# A nanobody against a bacterial oxygenase ferredoxin

A surface that mixes carboxylates with exposed nonpolar groups poses a chemical problem: a binder has to cover the greasy parts without stripping water from charges it cannot pair. The site here is such a surface, on the ferredoxin subunit of a bacterial non-heme iron oxygenase, and the binder is a 115-residue nanobody.

Target sequence: MEDFERVAAKEDLPPGESLLVELDGIRIAVFNLDGEFYAIEDVCTHDGGPLVEGQILDGGQVECPRHGARFDIRTGEALSMPAFEPTPSYEVQVEDGDIYVEKPF

Starting nanobody: EVQLVESGGGLVQTGDSLRLSCAASGSTFDVQIWAWFRQAPGKQRELVARVLNSGIIFYADFAKVRFTISRDTAKQTVYLQMSSLRPEDTAVYYCAVQAPRLRYWGQGTQVTVSS

A model of the two together, with the target as the first chain:
Amino acid sequence: MEDFERVAAKEDLPPGESLLVELDGIRIAVFNLDGEFYAIEDVCTHDGGPLVEGQILDGGQVECPRHGARFDIRTGEALSMPAFEPTPSYEVQVEDGDIYVEKPF
Amino acid sequence: EVQLVESGGGLVQTGDSLRLSCAASGSTFDVQIWAWFRQAPGKQRELVARVLNSGIIFYADFAKVRFTISRDTAKQTVYLQMSSLRPEDTAVYYCAVQAPRLRYWGQGTQVTVSS
């Protein structure tokens, strides 16, 4: 776990919800999708807007609240216009009931 | 694997400008974030600026007005243009890149700003 940082207890992030954390000055959105945890940078690659405030859609997508660009929560890939580029993704591990996120740096 | 080589540091006077360069060698195909950090003696390393492959740029508050990060994607090089330098900008400046599950750091270049 030396390349990871504890960000929350598992029970504090229920299925269907998201959590904003900041690691190395970087805002990261952590999602619980049906008991599996994923992390992508909290930035829409279209305009820099926050993804953690966006609606979580079926199929593991998050919709940027500004212009509706959708991103794959599991990979950070841009799935719809106006975004073209992925947002960075980060590894997540759960150990002993705690959520750990890969340090960006 | 990626290697990063910083250059452009040195001794300058208050008010001077300085341009740092960071050249990457090796495969940067998977790099998502290009960044500059700095570490002054006795202080923790701090983010100065970073740029995503999408072109989105983030600056630390102290850097927003005086520093500019840029990339030359053809040369796989990231730059930090520093202006109106102050003694408190004295630090080792590090280039860093992030790729999925991988992080690479340069050895750093010293910037010393005399009064």

All structures and effects on binding described here come from computation, not experiment. Numbering is sequential along each chain and follows no antibody scheme. Changes are always in the binder, and target residues are labelled as such. Each design is built on and compared with the reference, the best design so far, which is initially the starting nanobody.

## CDR2 and the residues around target F105

The predicted effect of L52→F + F58→Y is weaker target engagement than in the reference. In CDR2, L52 rests against target P88, and phenylalanine keeps that contact while spreading to target E41 and V43. Y58 only grazes target E22 and G25, where F58 has no stable partner. Binder I33 meanwhile loses target F105, so the larger ring may be disturbing the fit nearby.

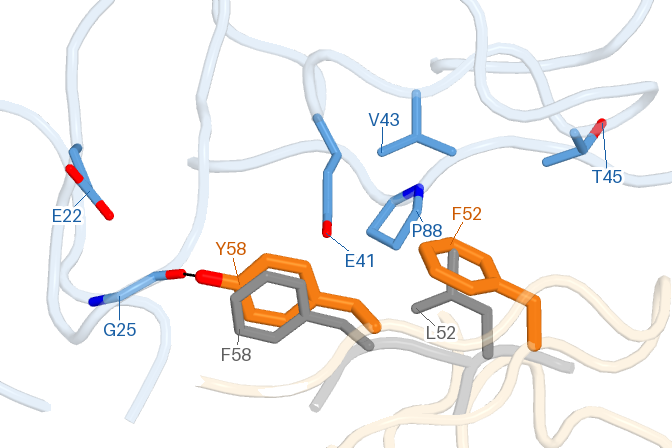
L52→F + F58→Y near target E22, G25, E41, V43 and P88, with old side chains gray, new ones orange and target residues blue. These views use one predicted model apiece and draw its polar contacts as dashes; the text follows the consensus of the predictions, so the two can differ.

In comparison to the reference, A35→P + S54→K shows a large loss of predicted affinity. Position 35 still touches target F105, but proline removes a backbone NH and may strain the strand at the end of CDR1. S54 lies against target T45 and E85, whereas lysine gives up the threonine and hydrogen bonds to the glutamate through the backbone, forming no salt bridge.

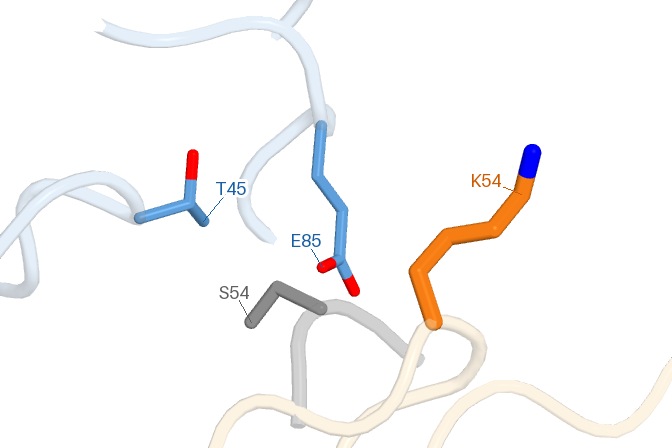
S54→K beside target T45 and E85.

For L52→Y + A96→L, the computed verdict is a large loss. The model cannot place this binder reliably, so its contacts are unknown. Both changes add bulk where the reference already meets the target, L52 at target P88 and CDR3 residue A96 at target F105, which makes crowding plausible.

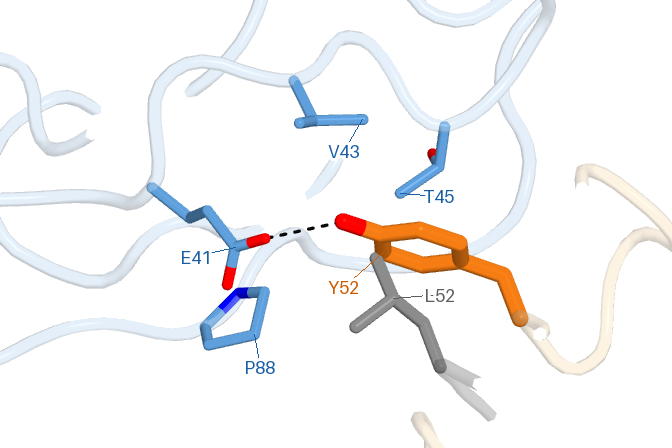
L52→Y with target E41, V43, T45 and P88.

A35→I + F58→L is likely very detrimental to binding, by prediction. Again no trustworthy complex emerges. F58 has no lasting contact to lose, so suspicion falls on position 35, where a branched side chain may take up room that alanine leaves for target F105.

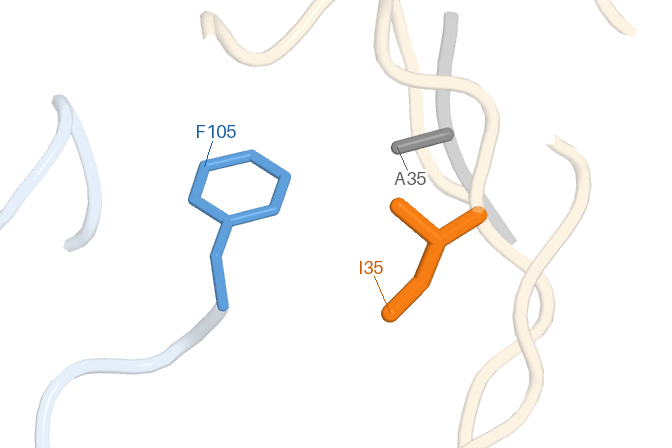
A35→I next to target F105.

## CDR3 and the charged contacts

The Q98→V + R101→D variant is predicted to be a much worse binder than the reference. In CDR3, Q98 touches target P104 and F105, and valine retains only the latter. R101 forms a salt bridge with target E91, while aspartate puts a negative charge beside that same carboxylate. Repulsion probably contributes to the loss.

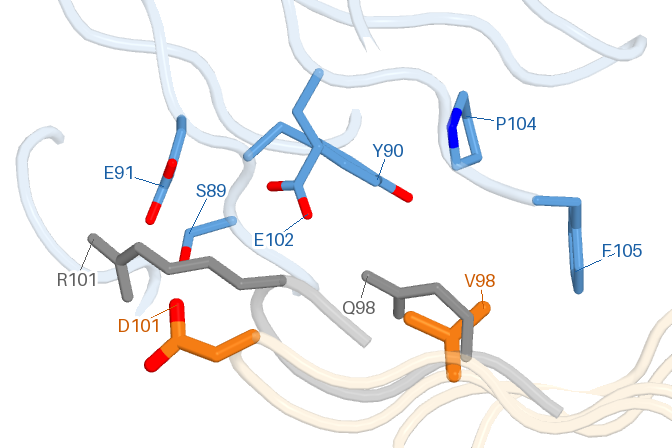
Q98→V + R101→D among target E91, E102, P104 and F105.

Against the target, S54→H + Q98→M performs worse than the reference in the model. Histidine, like lysine, keeps target E85 but loses target T45, suggesting that larger side chains sit poorly at 54. Methionine stays on target F105 and trades target P104 for Y90, with no net benefit for the pair.

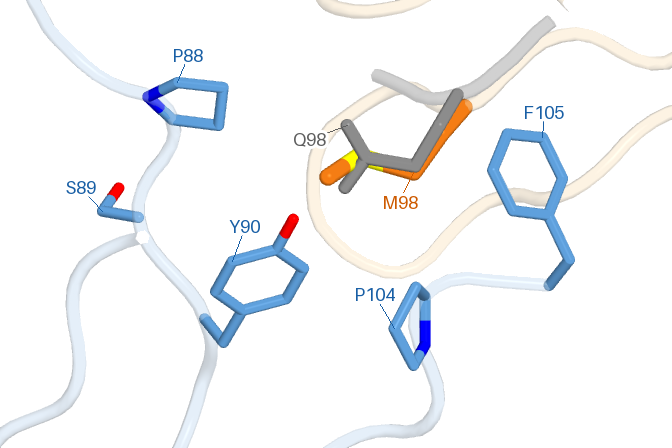
Q98→M with target Y90, P104 and F105.

The computed effect of A96→D + V97→I + R101→K + L102→V is a sharp drop in engagement, and the binding geometry is left uncertain. Binder V97 and L102 are marginal contacts in the reference, and lysine preserves the charge at 101. The likeliest culprit is D96, which would bury a carboxylate against target F105, though nothing isolates it.

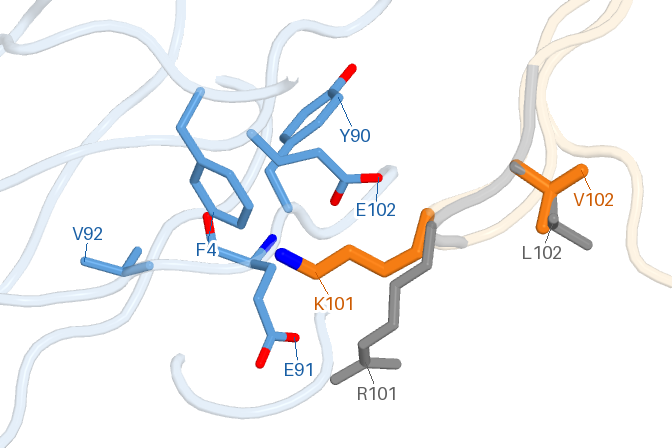
R101→K + L102→V, laid onto the reference pose, near target F4, Y90, E91 and E102.

Compared with the reference, R50→K + L102→H shows a large predicted loss of affinity and yields no dependable pose. In CDR2, R50 lies against target I26 and forms a salt bridge with target E41. Lysine keeps the charge but lacks arginine's reach and flat guanidinium group, which may be needed to do both jobs. A contribution from H102 cannot be excluded.

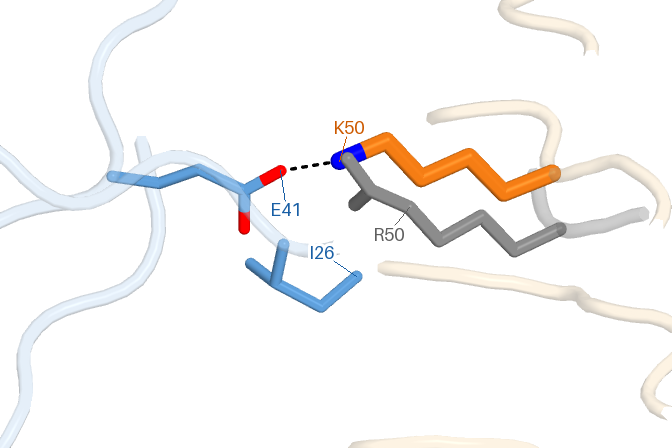
R50→K with target I26 and E41.

## The two flanks of the site

For S54→A + P100→K, the computed verdict is a gain. Alanine keeps both of serine's partners, target T45 and E85, so the hydroxyl appears dispensable. K100, like the proline, only brushes target E102. Nearby, Q98 gains hydrogen bonds to target Y90 and the target F105 backbone, and R101 adds a salt bridge to target E102, perhaps because CDR3 relaxes without proline. Both changes carry forward into the new reference.

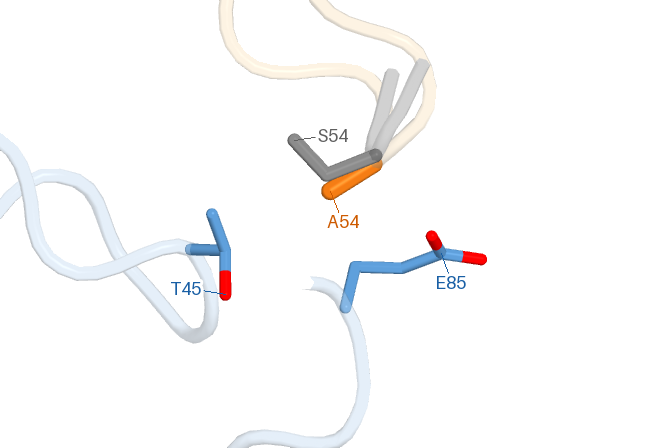
S54→A beside target T45 and E85.

R50→G + I56→V + F58→S + R103→T is expected to be strongly detrimental to binding. Glycine abandons target I26 and E41, and serine loses the contact F58 now makes with target V43. V56 stays on target T45 and G48 but exchanges target D47 for V43. Binder R103 pairs with target E102, hydrogen bonds to the target K103 backbone and touches target P104 and F105, of which threonine retains only the last. Salt bridges thus disappear from both flanks.

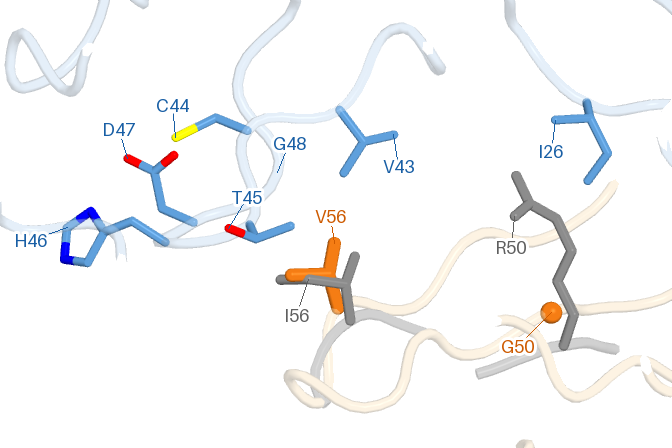
I56→V + R50→G with target I26, V43, T45, D47 and G48.

The R50→T + R103→L variant is modelled as a worse binder than the reference. Threonine hardly reaches target I26, and leucine holds only target F105. The same two salt bridges are gone, and new hydrogen bonds from binder Q98 and R101 apparently do not make up for them.

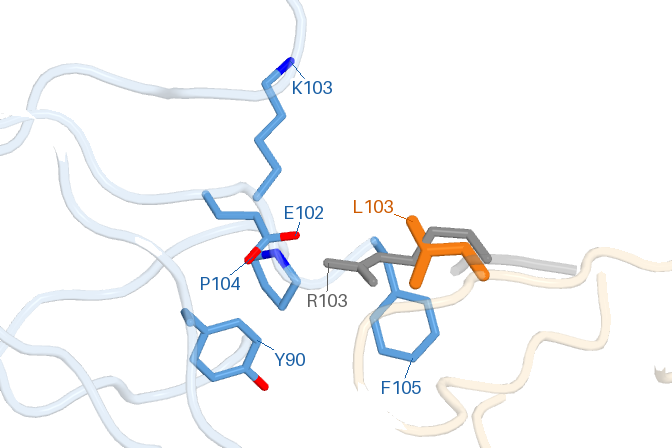
R103→L among target E102, K103, P104 and F105.

Against the target, K100→Y + R101→S is predicted to perform on par with the reference, which stays unchanged. Position 100 remains peripheral, with tyrosine skimming target S89 and E102. Serine replaces the salt bridges of R101 to target E91 and E102 with a hydrogen bond to the latter. Those ion pairs seem optional, perhaps because they are exposed to water.

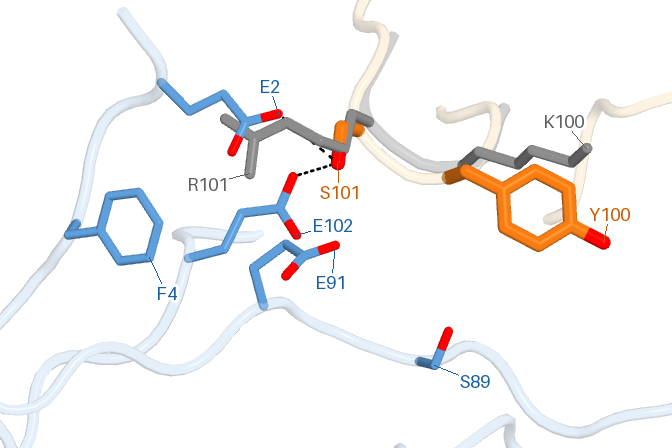
K100→Y + R101→S near target S89, E91 and E102.

## The aromatic pocket and its rim

The predicted effect of I33→M + L52→E + I56→Y + Q98→M is greatly reduced engagement. M33 keeps target F105 but swaps target P88 for I26, and M98 forfeits glutamine's hydrogen bonds. Y56 gains hydrogen bonds to the backbone of target H46, D47 and G48. E52, however, leaves target P88 and sits close to target E41, a repulsion that may outweigh anything the tyrosine adds.

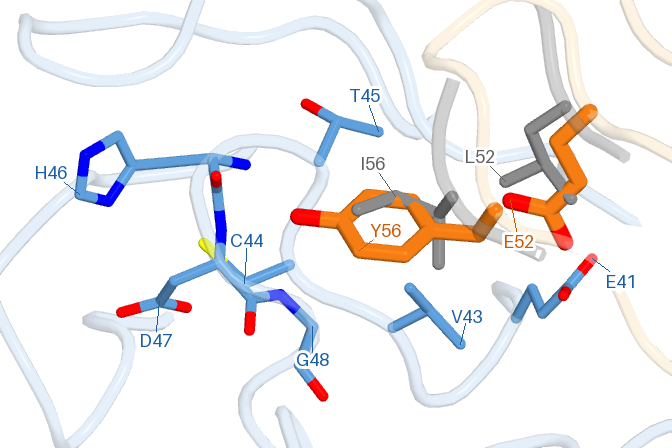
I56→Y + L52→E with target E41, V43, T45, H46, D47 and G48.

In comparison to the reference, I33→W + R50→F shows a large loss of computed affinity, with no credible placement on the target. I33 fits between target P88 and F105, where tryptophan may be too large. Phenylalanine at 50 cannot pair with target E41.

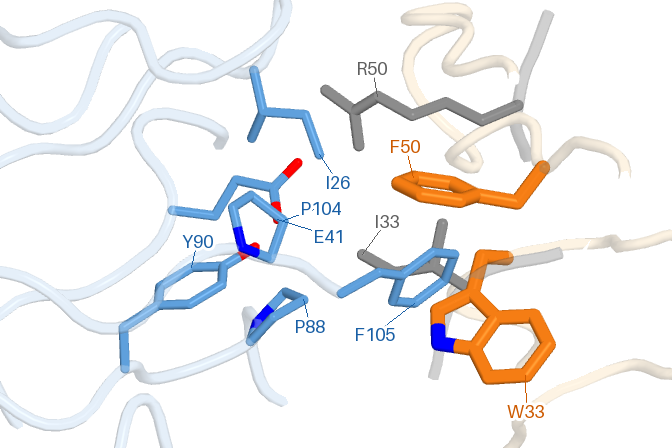
I33→W + R50→F with target I26, E41, P88 and F105.

For F58→R + A99→S + L102→N + R103→K, the computed verdict is a gain. R58 leaves target V43 to form a salt bridge with target E22 and a hydrogen bond to the target G25 backbone, despite lying against the like-charged target R27. Positions 99 and 102 have no persistent contacts before or after. Binder K103 keeps target F105 and the backbone hydrogen bond, but here lacks arginine's contacts with target E102 and P104. R58 is the most plausible source of the gain, though it is not tested alone. All four changes enter the reference.

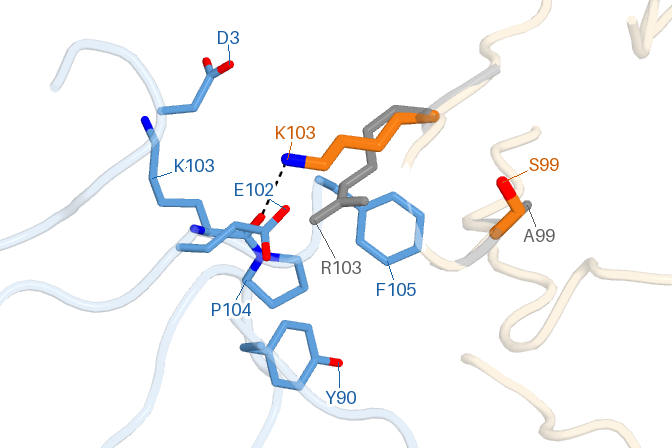
R103→K + A99→S near target E102, K103, P104 and F105.

By prediction, F29→S + Q98→A is likely beneficial for binding. CDR1 position 29 stays clear of the target with either residue. Q98 touches only target F105 in this reference, and alanine does the same with a smaller side chain. The contacts do not explain the gain. Both changes are carried forward.

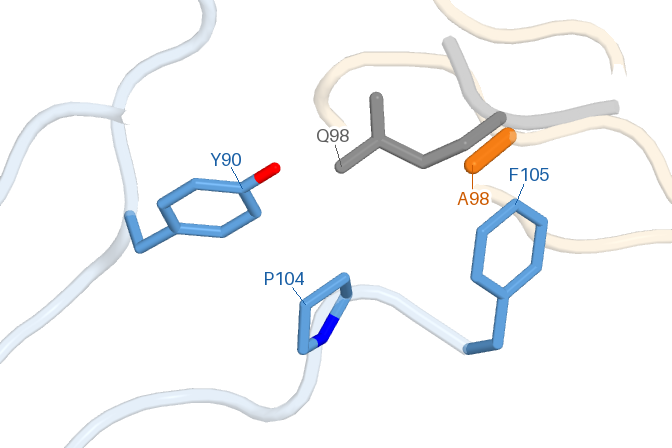
Q98→A beside target Y90, P104 and F105.

The R50→T + A54→I variant is a much worse predicted binder than the reference. Threonine again loses the salt bridge to target E41 and most of the contact with target I26. Isoleucine retains target T45 and E85, but binder L52 moves from target P88 to V43, suggesting that CDR2 shifts.

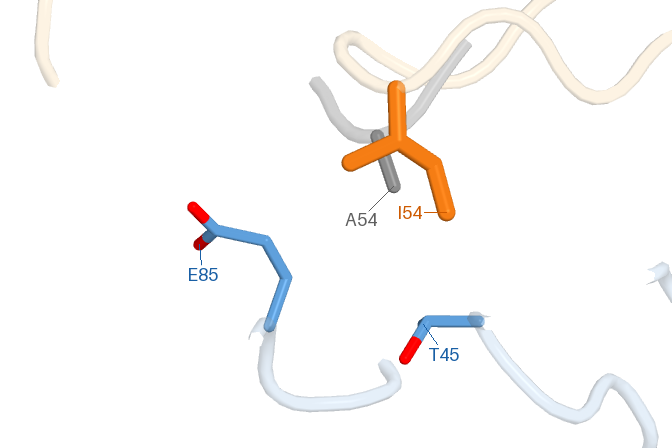
A54→I with target T45 and E85.

## The resulting interface

The best design overall is F29→S + S54→A + F58→R + Q98→A + A99→S + P100→K + L102→N + R103→K. It is predicted to bind far better than the starting nanobody, and its interface is modelled with confidence. In this model binder K103 does reach target E102 and P104.

Final sequence: EVQLVESGGGLVQTGDSLRLSCAASGSTSDVQIWAWFRQAPGKQRELVARVLNAGIIRYADFAKVRFTISRDTAKQTVYLQMSSLRPEDTAVYYCAVASKRNKYWGQGTQVTVSS

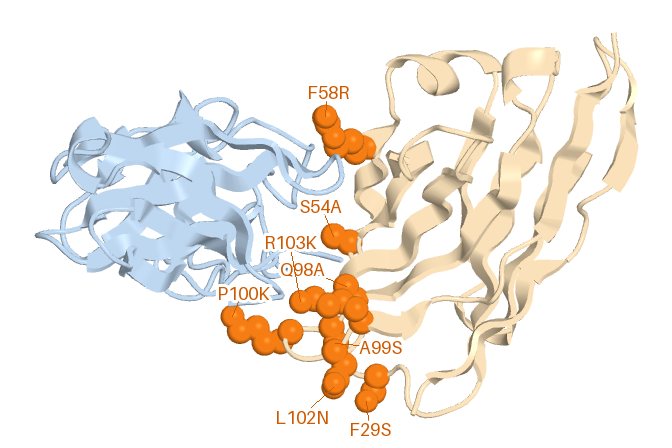
The whole final complex, with the target pale blue, the binder pale orange and side chains that differ from the start as orange spheres.

## What the predictions favor

Because the changes all come in groups, these preferences are inferences. The predictions favor a nonpolar pocket for target F105, formed by binder I33, A35, F37, A96, A98, K103 and W105, with alanine at 35, 96 and 98. Binder Q32, I33 and L52 cover target P88, while a small residue at 54 and isoleucine at 56 meet target T45.

Around this core, they favor positive charges facing the target's glutamates: arginine at 50 for target E41, arginine at 58 for target E22, and lysine or arginine at 103 for target E102. Every design that replaces R50 fares worse, even with lysine, whereas positions 100 and 101 appear more forgiving.

The things to avoid are extra bulk at 33, 35, 52, 54 and 96, proline at 35, a carboxylate in the pocket, and acidic residues at 52 or 101, where they face target E41 and E91.